# A helical minibinder against an Mrr domain protein

The surface covered by the binder was largely hydrophobic, with a polar rim. One target helix supplied I97, I100 and A101 beside E98, R104 and N105, a second supplied P127, T130, L131 and F134, and the patch ended around L176 and Y179. The target was a restriction endonuclease type IV Mrr domain-containing protein from Planctomycetaceae, possibly a single domain of it.

Target sequence: MATEAEYRRRIQTLDREGLLNLWDQIRGRTTGETNWAPGKAFEYLILRAFEIEGADVVWPYSVDVDGDVVEQIDGAIHFDGLSVICESKDYSRAIAIEPIAKLRNQLARRPAATIGSVFVSTTFTVPAITLAAFSAPQTILLWTGEQIGYALTEGNFRDWLRRKYRDAVENGYPSLTNYQNVSDVT

Starting binder: SGELTPEEIAERNREADRLEAFVERIKREMWDVVEEEGSEEAEEFARELEPPFENFFRREIARLRRPQ

Modelled complex:
């Protein structure tokens, strides 16, 4: 079984082109063939992408109380005065509310300015996207596989996170205008 | 832009109905997840976020259904 230190060493050998190749394996569901435990390649890819761009990253870790693990965190990201804890999901299906609920609970135990980000290799269900917008006062930023793929290609993860954060600050709860198009979709 | 025409009232009522259906869809799908594989965190999330989500849309639905 590969250790966290072993995964860290592997991912840190990759530049952006290496991450794009790994991303192809993640999307193609072949990372198990190269000795990645389920979901680990995705977790480490996200953190490495930010690290390459100059962010200070904390690799996946556990929070212990009195020798008992009480939380598992998929990493943390620090840059430009922003601090983020991560939740990463590499499933073929759209991701429902559970990872968002878990992250919201983790944020409740942290400084108010802490940002939560959920990264998924695919997409989110409509309820997950909708209800994440009602998570105030917690800030939860959502990343789809399409956005991640684009950000890997452009090398602009930090700029994307900053834009998502600014959007959350400026818009708050969803405006009713955001939901007019729901009527048109059905 | 004075009083609403009968057609404008009907359009607003149709929009209100669509928003109400959307609210019920979101609630149903959220509680389905909680019932099937939900954690204590998912149940807490649902209980805490359902009221502000419903309240946000309730006010607009009521506004759309007024004839003024």
């Amino acid at each position: 079984m590969a250790t966290e230190a072993e995964y860290r060493r592997r991912i840190q050998t990759l530049d952006r082109e290496g991450l794009l190749n790994l991303w192809d394996q993640i999307r193609g569901r072949t990372t198990g063939e190269t000795n990645w435990a389920p979901g680990k390649a995705f977790e480490y890819l996200i953190l490495r992408a930010f690290e390459i761009e100059g962010a200070d990253v904390v690799w996946p870790y556990s929070v212990d109380v009195d020798g008992d693990v009480v939380e598992q965190i998929d990493g943390a990201i620090h840059f430009d005065g922003l601090s983020v804890i991560c939740e990463s999901k590499d499933y073929s299906r759209a991701i429902a509310i559970e990872p968002i609920a878990k992250l919201r609970n983790q944020l409740a135990r942290r400084p108010a300015a802490t940002i939560g980000s959920v990264f998924v290799s695919t997409t989110f269900t409509v309820p997950a996207i909708t209800l994440a917008a009602f998570s105030a006062p917690q800030t939860i930023l959502l990343w789809t596989g399409e956005q991640i793929g684009y950000a890997l290609t452009e090398g602009n993860f930090r700029d994307w996170l900053r834009r998502k954060y600014r959007d959350a600050v400026e818009n708050g709860y969803p405006s009713l205008t955001n939901y007019q198009n729901v009527s048109d979709v059905t | 832009s004075g009083e609403l025409t009968p057609e404008e009232i009907a359009e607003r009522n149709r929009e209100a109905d669509r928003l109400e259906a959307f609210v019920e869809r979101i609630k149903r799908e959220m509680w389905d997840v909680v019932e099937e594989e939900g954690s204590e965190e998912a149940e807490e999330f649902a209980r805490e976020l359902e009221p502000p989500f419903e309240n946000f849309f309730r006010r607009e639905i009521a506004r759309l259904r007024r004839p003024q």

The binder had two helices and 68 residues, so all higher residue numbers belong to the target. Every structure and binding outcome here came from computation, not experiment. Each variant was compared with the parent sequence, the best design up to that point.

## L to Q at position 19, V to E at 33, P to V at 52

In the binder's first helix, V33 lay against target A96 and I97, while L19 grazed Y179. In the second, P52 grazed F134. Basically, these swaps pushed predicted binding upward, and all were kept.

E33 reached T125 and P127, and hydrogen-bonded to T125 and the I97 backbone. Its carboxylate plausibly anchored this edge, although relieving the helix of a proline may also have helped. Q19 made no lasting contact.

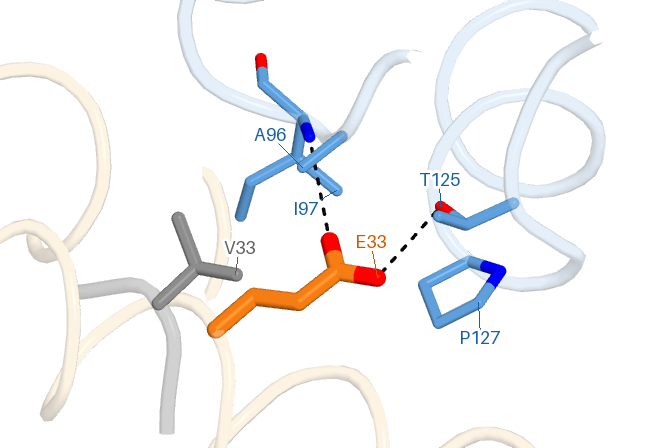
V to E at position 33 beside A96, I97, T125 and P127, with the old side chain gray, the new one orange and target residues blue. These views use one predicted model apiece and draw its polar contacts as dashes; the description keeps to bonds found in a majority of the models.

## E to R at position 15, R to K at 25, F to V at 56

Binder F56 rested on F134 and Y173, R25 brushed V126, and E15 had no regular partner. The model suggested that these swaps probably improved binding, and they joined the parent sequence.

V56 kept both aromatic partners, while R15 and K25 stayed off the target. Binder Q19, F22 and V23 now met L176, so the smaller side chain may have let the first helix settle differently.

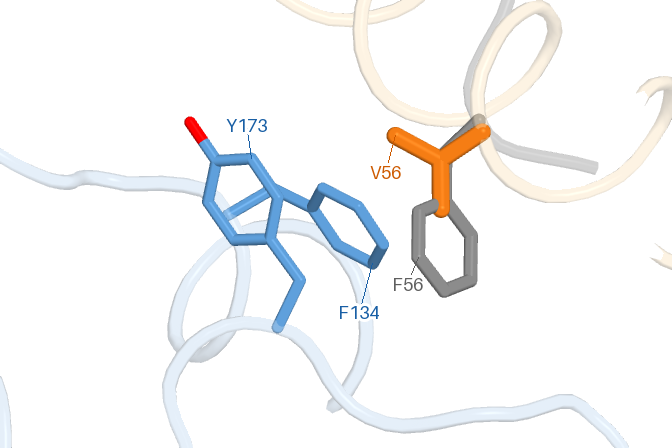
F to V at position 56, with target F134 and Y173.

## E to D at position 33, V to I at 52, F to M at 53

Binder E33 held its hydrogen bonds, V52 touched Y173, and F53 covered T130, L131 and F134. Relative to the parent sequence, the swaps seemed to strongly disfavor the modelled complex and were dropped.

D33 touched only A96, apparently too short to reach the hydrogen-bond donors. M53 lost L131, and I52 merely skimmed F134.

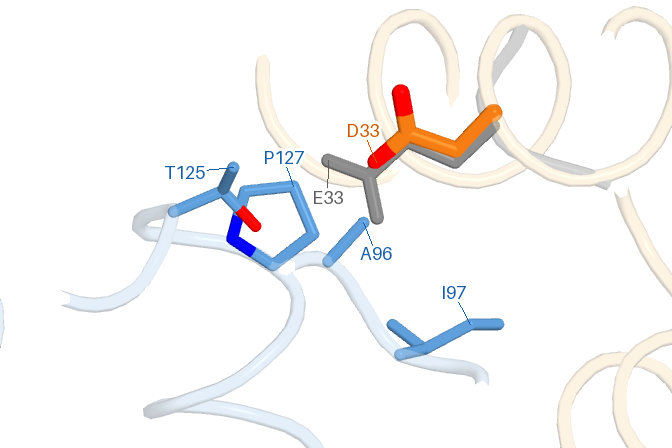
E to D at position 33, with target A96, I97, T125 and P127.

## F to Y at position 22, S to D at 39, A to V at 46

Binder F22 lay on L176 and Y179, loop residue S39 hydrogen-bonded to E98, and A46 grazed L131. In essence, the swaps drove predicted binding sharply downward, and the parent sequence stood.

Y22 lost Y179, and D39 put an acid beside E98 without the hydrogen bonds. Either could have outweighed the closer fit of V46 against L131.

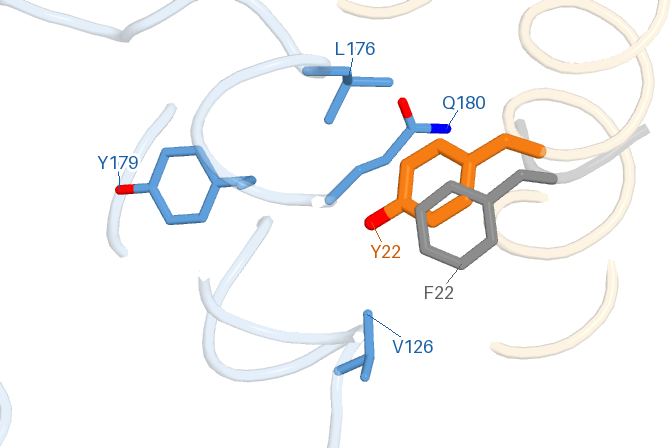
F to Y at position 22, with target V126, L176, Y179 and Q180.

## E to V at position 29, E to A at 33, E to Q at 41

Binder E29 leaned on P127, E33 bridged I97 and T125, and E41 hydrogen-bonded to N105 near the like-charged E98. By prediction, the swaps probably impaired binding severely, and none was kept.

The variant had no reliable docked position, so its contacts were unknown. Alanine's inability to replace the E33 hydrogen bonds was one possible cause.

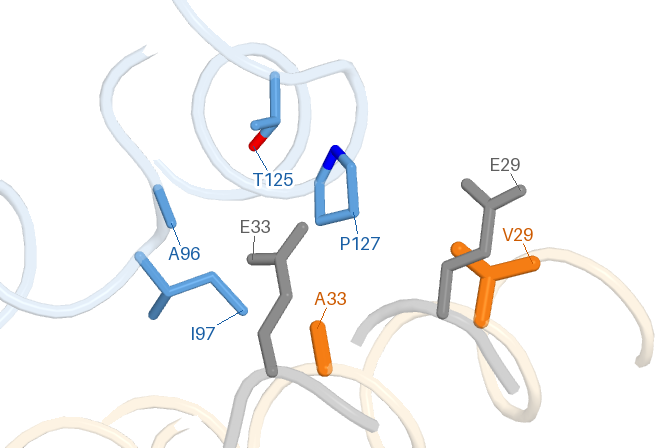
E to A at position 33 and E to V at 29, with target A96, I97, T125 and P127.

## E to L at position 33, V to P at 52, V to Y at 56

Binder E33 bonded to I97 and T125, V52 met Y173, and V56 met Y173 and F134. Against the parent sequence, these swaps appeared to heavily disfavor complex formation in the model and were discarded.

No trustworthy arrangement emerged. Lost hydrogen bonds, a helix-straining proline and a bulky tyrosine were all candidate explanations.

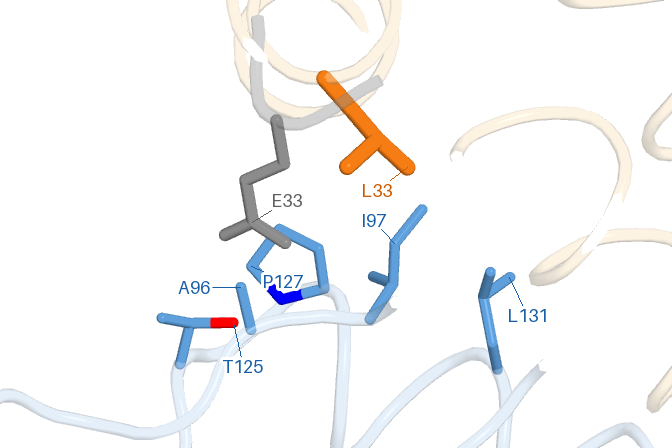
E to L at position 33, overlaid on the parent's pose, with target A96, I97, T125, P127 and L131.

## F to M at position 45, E to M at 48, F to Y at 53

Binder F45 sat among I100, A101, R104 and L131, E48 formed a salt bridge with R104, and F53 covered T130, L131 and F134. Overall, the swaps sent computed binding steeply downward and were set aside.

M45 lost I100, and neutral M48 gave up the salt bridge. Y53 hydrogen-bonded to T130 but left L131 and F134, probably a poor exchange on this hydrophobic patch.

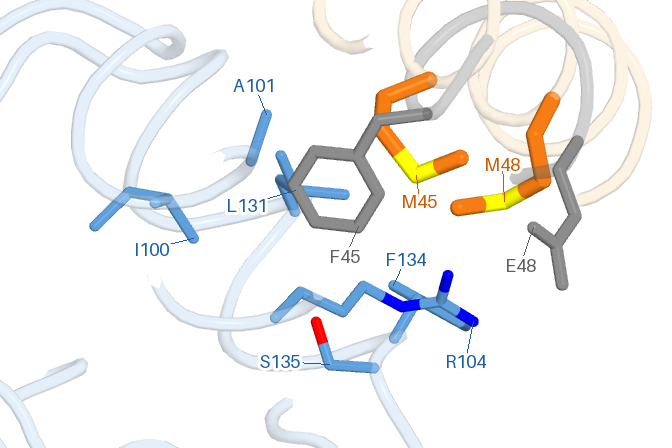
F to M at position 45 and E to M at 48, with target I100, A101, R104, L131, F134 and S135.

## Q to L at position 19, I to V at 26, V to P at 52

Binder Q19 touched L176, I26 spanned V126 and T130, and V52 met Y173. The swaps probably weakened binding greatly, according to the prediction, and were not retained.

The shorter V26 kept only T130, L19 moved to V182, and P52 met F134. Binder F22 and V23 also left L176, suggesting that the first helix had shifted.

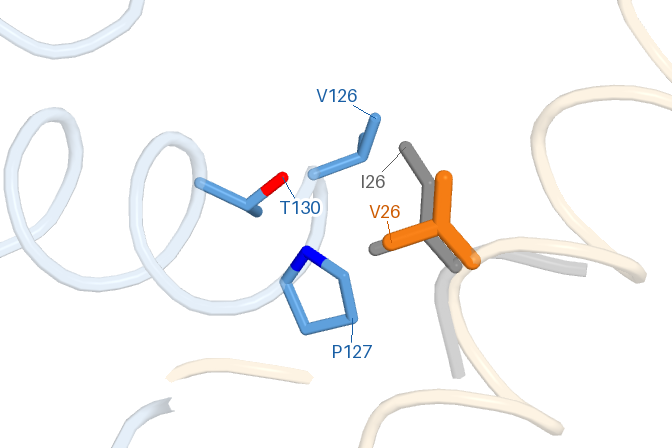
I to V at position 26, with target V126, P127 and T130.

## A to L at position 42, F to H at 53, F to M at 57

Binder A42 touched I97, F53 covered T130, L131 and F134, and F57 lay against F134, L176 and Y179. Compared with the parent sequence, the swaps seemed to make the predicted complex far less favorable and were abandoned.

L42 added E98, but H53 lost L131 and M57 found no stable partner. Removing both phenyl rings likely left the hydrophobic center poorly covered.

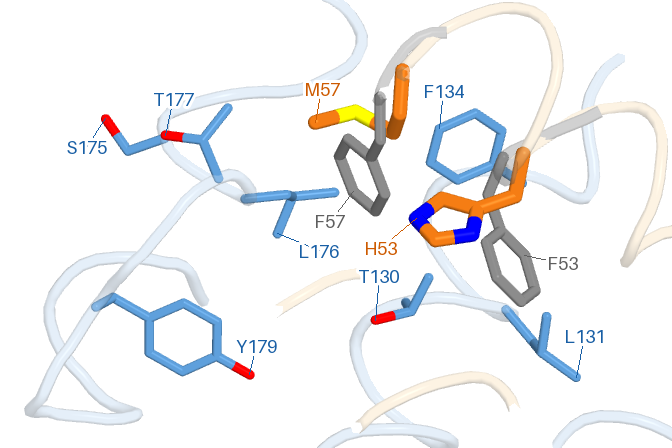
F to H at position 53 and F to M at 57, with target T130, L131, F134, S175, L176, T177 and Y179.

## E to Q at position 41, F to Y at 57, E to L at 60

Binder E41 bonded to N105, F57 met F134, L176 and Y179, and E60 hydrogen-bonded to the L176 backbone. Basically, the swaps pushed expected binding far downward, leaving the parent sequence unchanged.

Q41 replaced a charge repulsion with a hydrogen bond to E98. However, Y57 lost L176 and Y179, and L60 fell out of contact, which probably cost more.

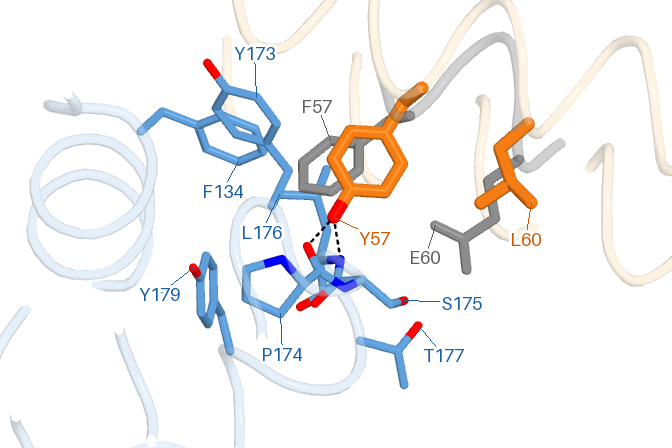
F to Y at position 57 and E to L at 60, with target F134, Y173, P174, S175, L176, T177 and Y179.

## E to P at position 3, L to Y at 4, F to L at 45

Binder E3 and L4 lay in a loop off the interface, while F45 met I100, A101, R104 and L131. Computationally, these swaps probably improved binding, and all were carried forward.

L45 kept the same partners, P3 and Y4 gained none, and binder E41 lost both its N105 bond and its closeness to E98. Leucine may have fitted more comfortably, but the contacts did not settle the cause.

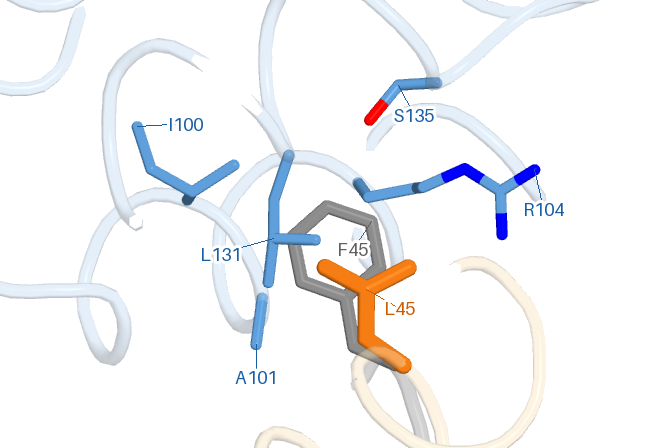
F to L at position 45, with target I100, A101, R104, L131 and S135.

## R to Q at position 12, L to F at 45, V to L at 52

Binder R12 was off the interface, L45 occupied the site between I100 and L131, and V52 skimmed F134 and Y173. Relative to the parent sequence, the swaps seemed to strongly disfavor the computed complex and were dropped.

F45 additionally reached S135, L52 rested on Y173, and Q12 remained free. Elsewhere, binder F53 lost L131 and E41 again approached E98, so the added bulk may have disturbed the fit.

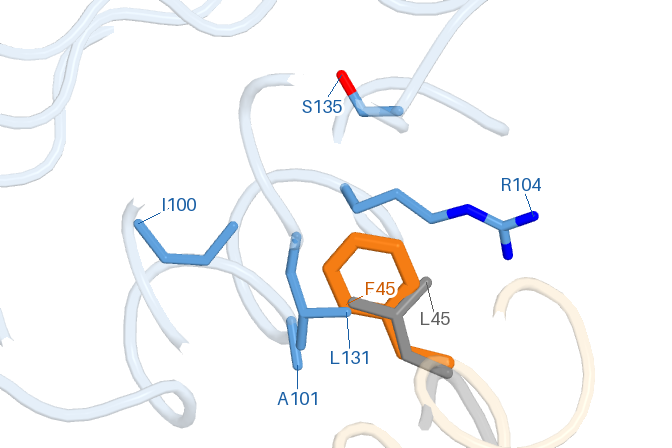
L to F at position 45, with target I100, A101, R104, L131 and S135.

## I to T at position 26, V to P at 52, F to M at 53

Binder I26 spanned V126 and T130, V52 skimmed F134 and Y173, and F53 covered T130, L131 and F134. In short, the swaps pulled predicted binding sharply downward and were discarded.

T26 traded V126 for P127, P52 only brushed F134, and M53 again missed L131. The first helix also released L176, so thinner hydrophobic packing was a likely cause.

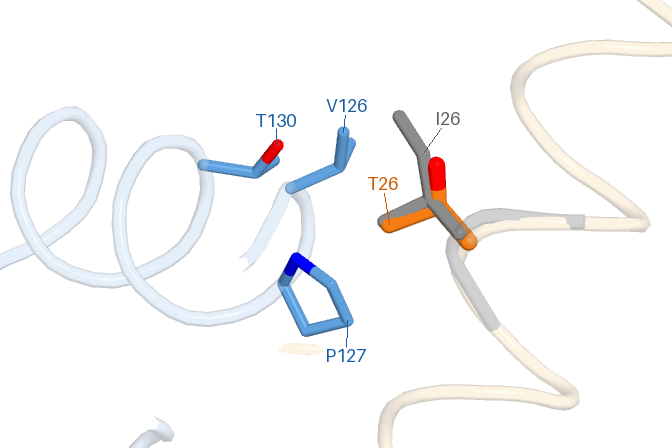
I to T at position 26, with target V126, P127 and T130.

## V to F at position 23, E to M at 33, E to Q at 60

Binder V23 touched L176, while E33 and E60 bonded to the target backbone at opposite ends of the site. The swaps probably did severe harm to modelled binding, and none was kept.

The binder could not be placed with confidence. Methionine lacks glutamate's carboxylate, but crowding by F23 or the lost charge at 60 could also have mattered.

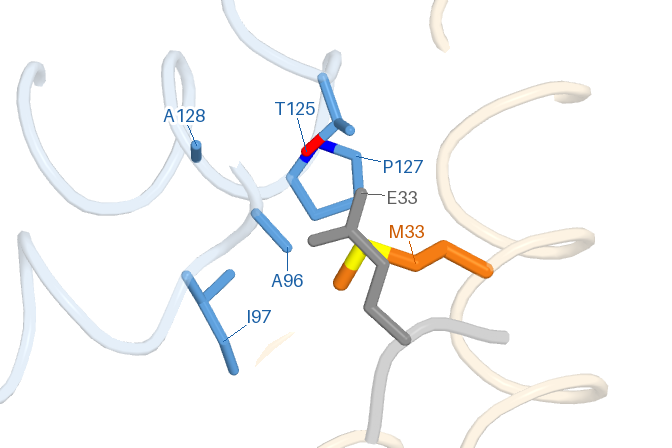
E to M at position 33, with target A96, I97, T125, P127 and A128.

## E to L at position 33, V to E at 34, L to R at 45

Binder E33 bonded to I97 and T125, V34 grazed I97, and L45 met I100, A101, R104 and L131. Beside the parent sequence, the swaps appeared to greatly disfavor the predicted complex and were set aside.

No dependable pose was found. L33 could not supply the hydrogen bonds, and R45 would presumably have brought positive charge into a hydrophobic site beside R104.

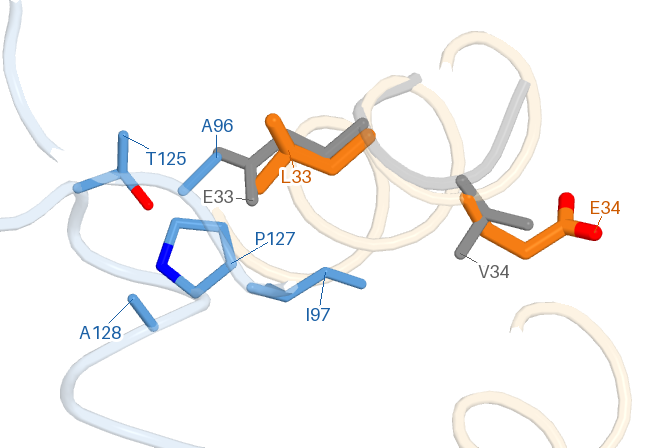
E to L at position 33 and V to E at 34, overlaid on the parent's pose, with target A96, I97, T125, P127 and A128.

## What the target wanted from a binder

The best design was the variant that introduced P3, Y4 and L45, and it inherited R15, Q19, K25, E33, V52 and V56. Its interface was modelled with confidence, and its predicted binding was far better than the starting binder's.

Final binder: SGPYTPEEIAERNRRADRQEAFVEKIKREMWDEVEEEGSEEAEELARELEPVFENVFRREIARLRRPQ

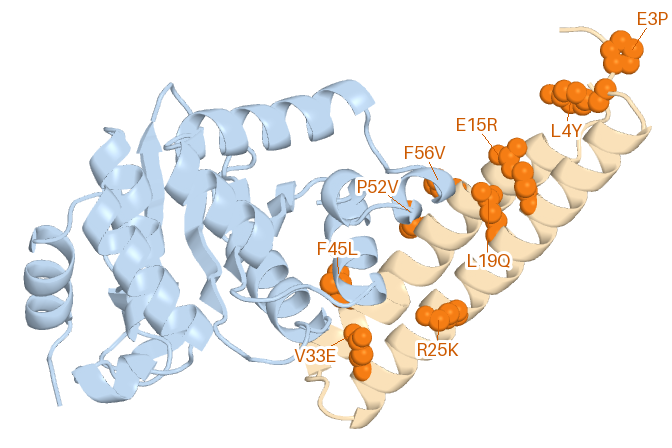
The final complex, with the target pale blue, the binder pale orange and side chains that differ from the start as orange spheres.

Because swaps always came in groups, each positional preference remained an inference. The predictions favored a hydrophobic center, with binder F53 over T130, L131 and F134, and F57 and F22 against L176 and Y179. Around these rings they favored aliphatic side chains: I26, L45, V52 and V56.

At the rim, they favored glutamates with defined partners: binder E33 for T125 and the I97 backbone, E48 for R104, and E60 for the L176 backbone. The small, neutral S39 suited target E98.

The predictions argued against shortening E33 or making it nonpolar, replacing the central phenylalanines even with tyrosine, shrinking I26, putting proline at 52, or placing like charges beside target E98 and R104.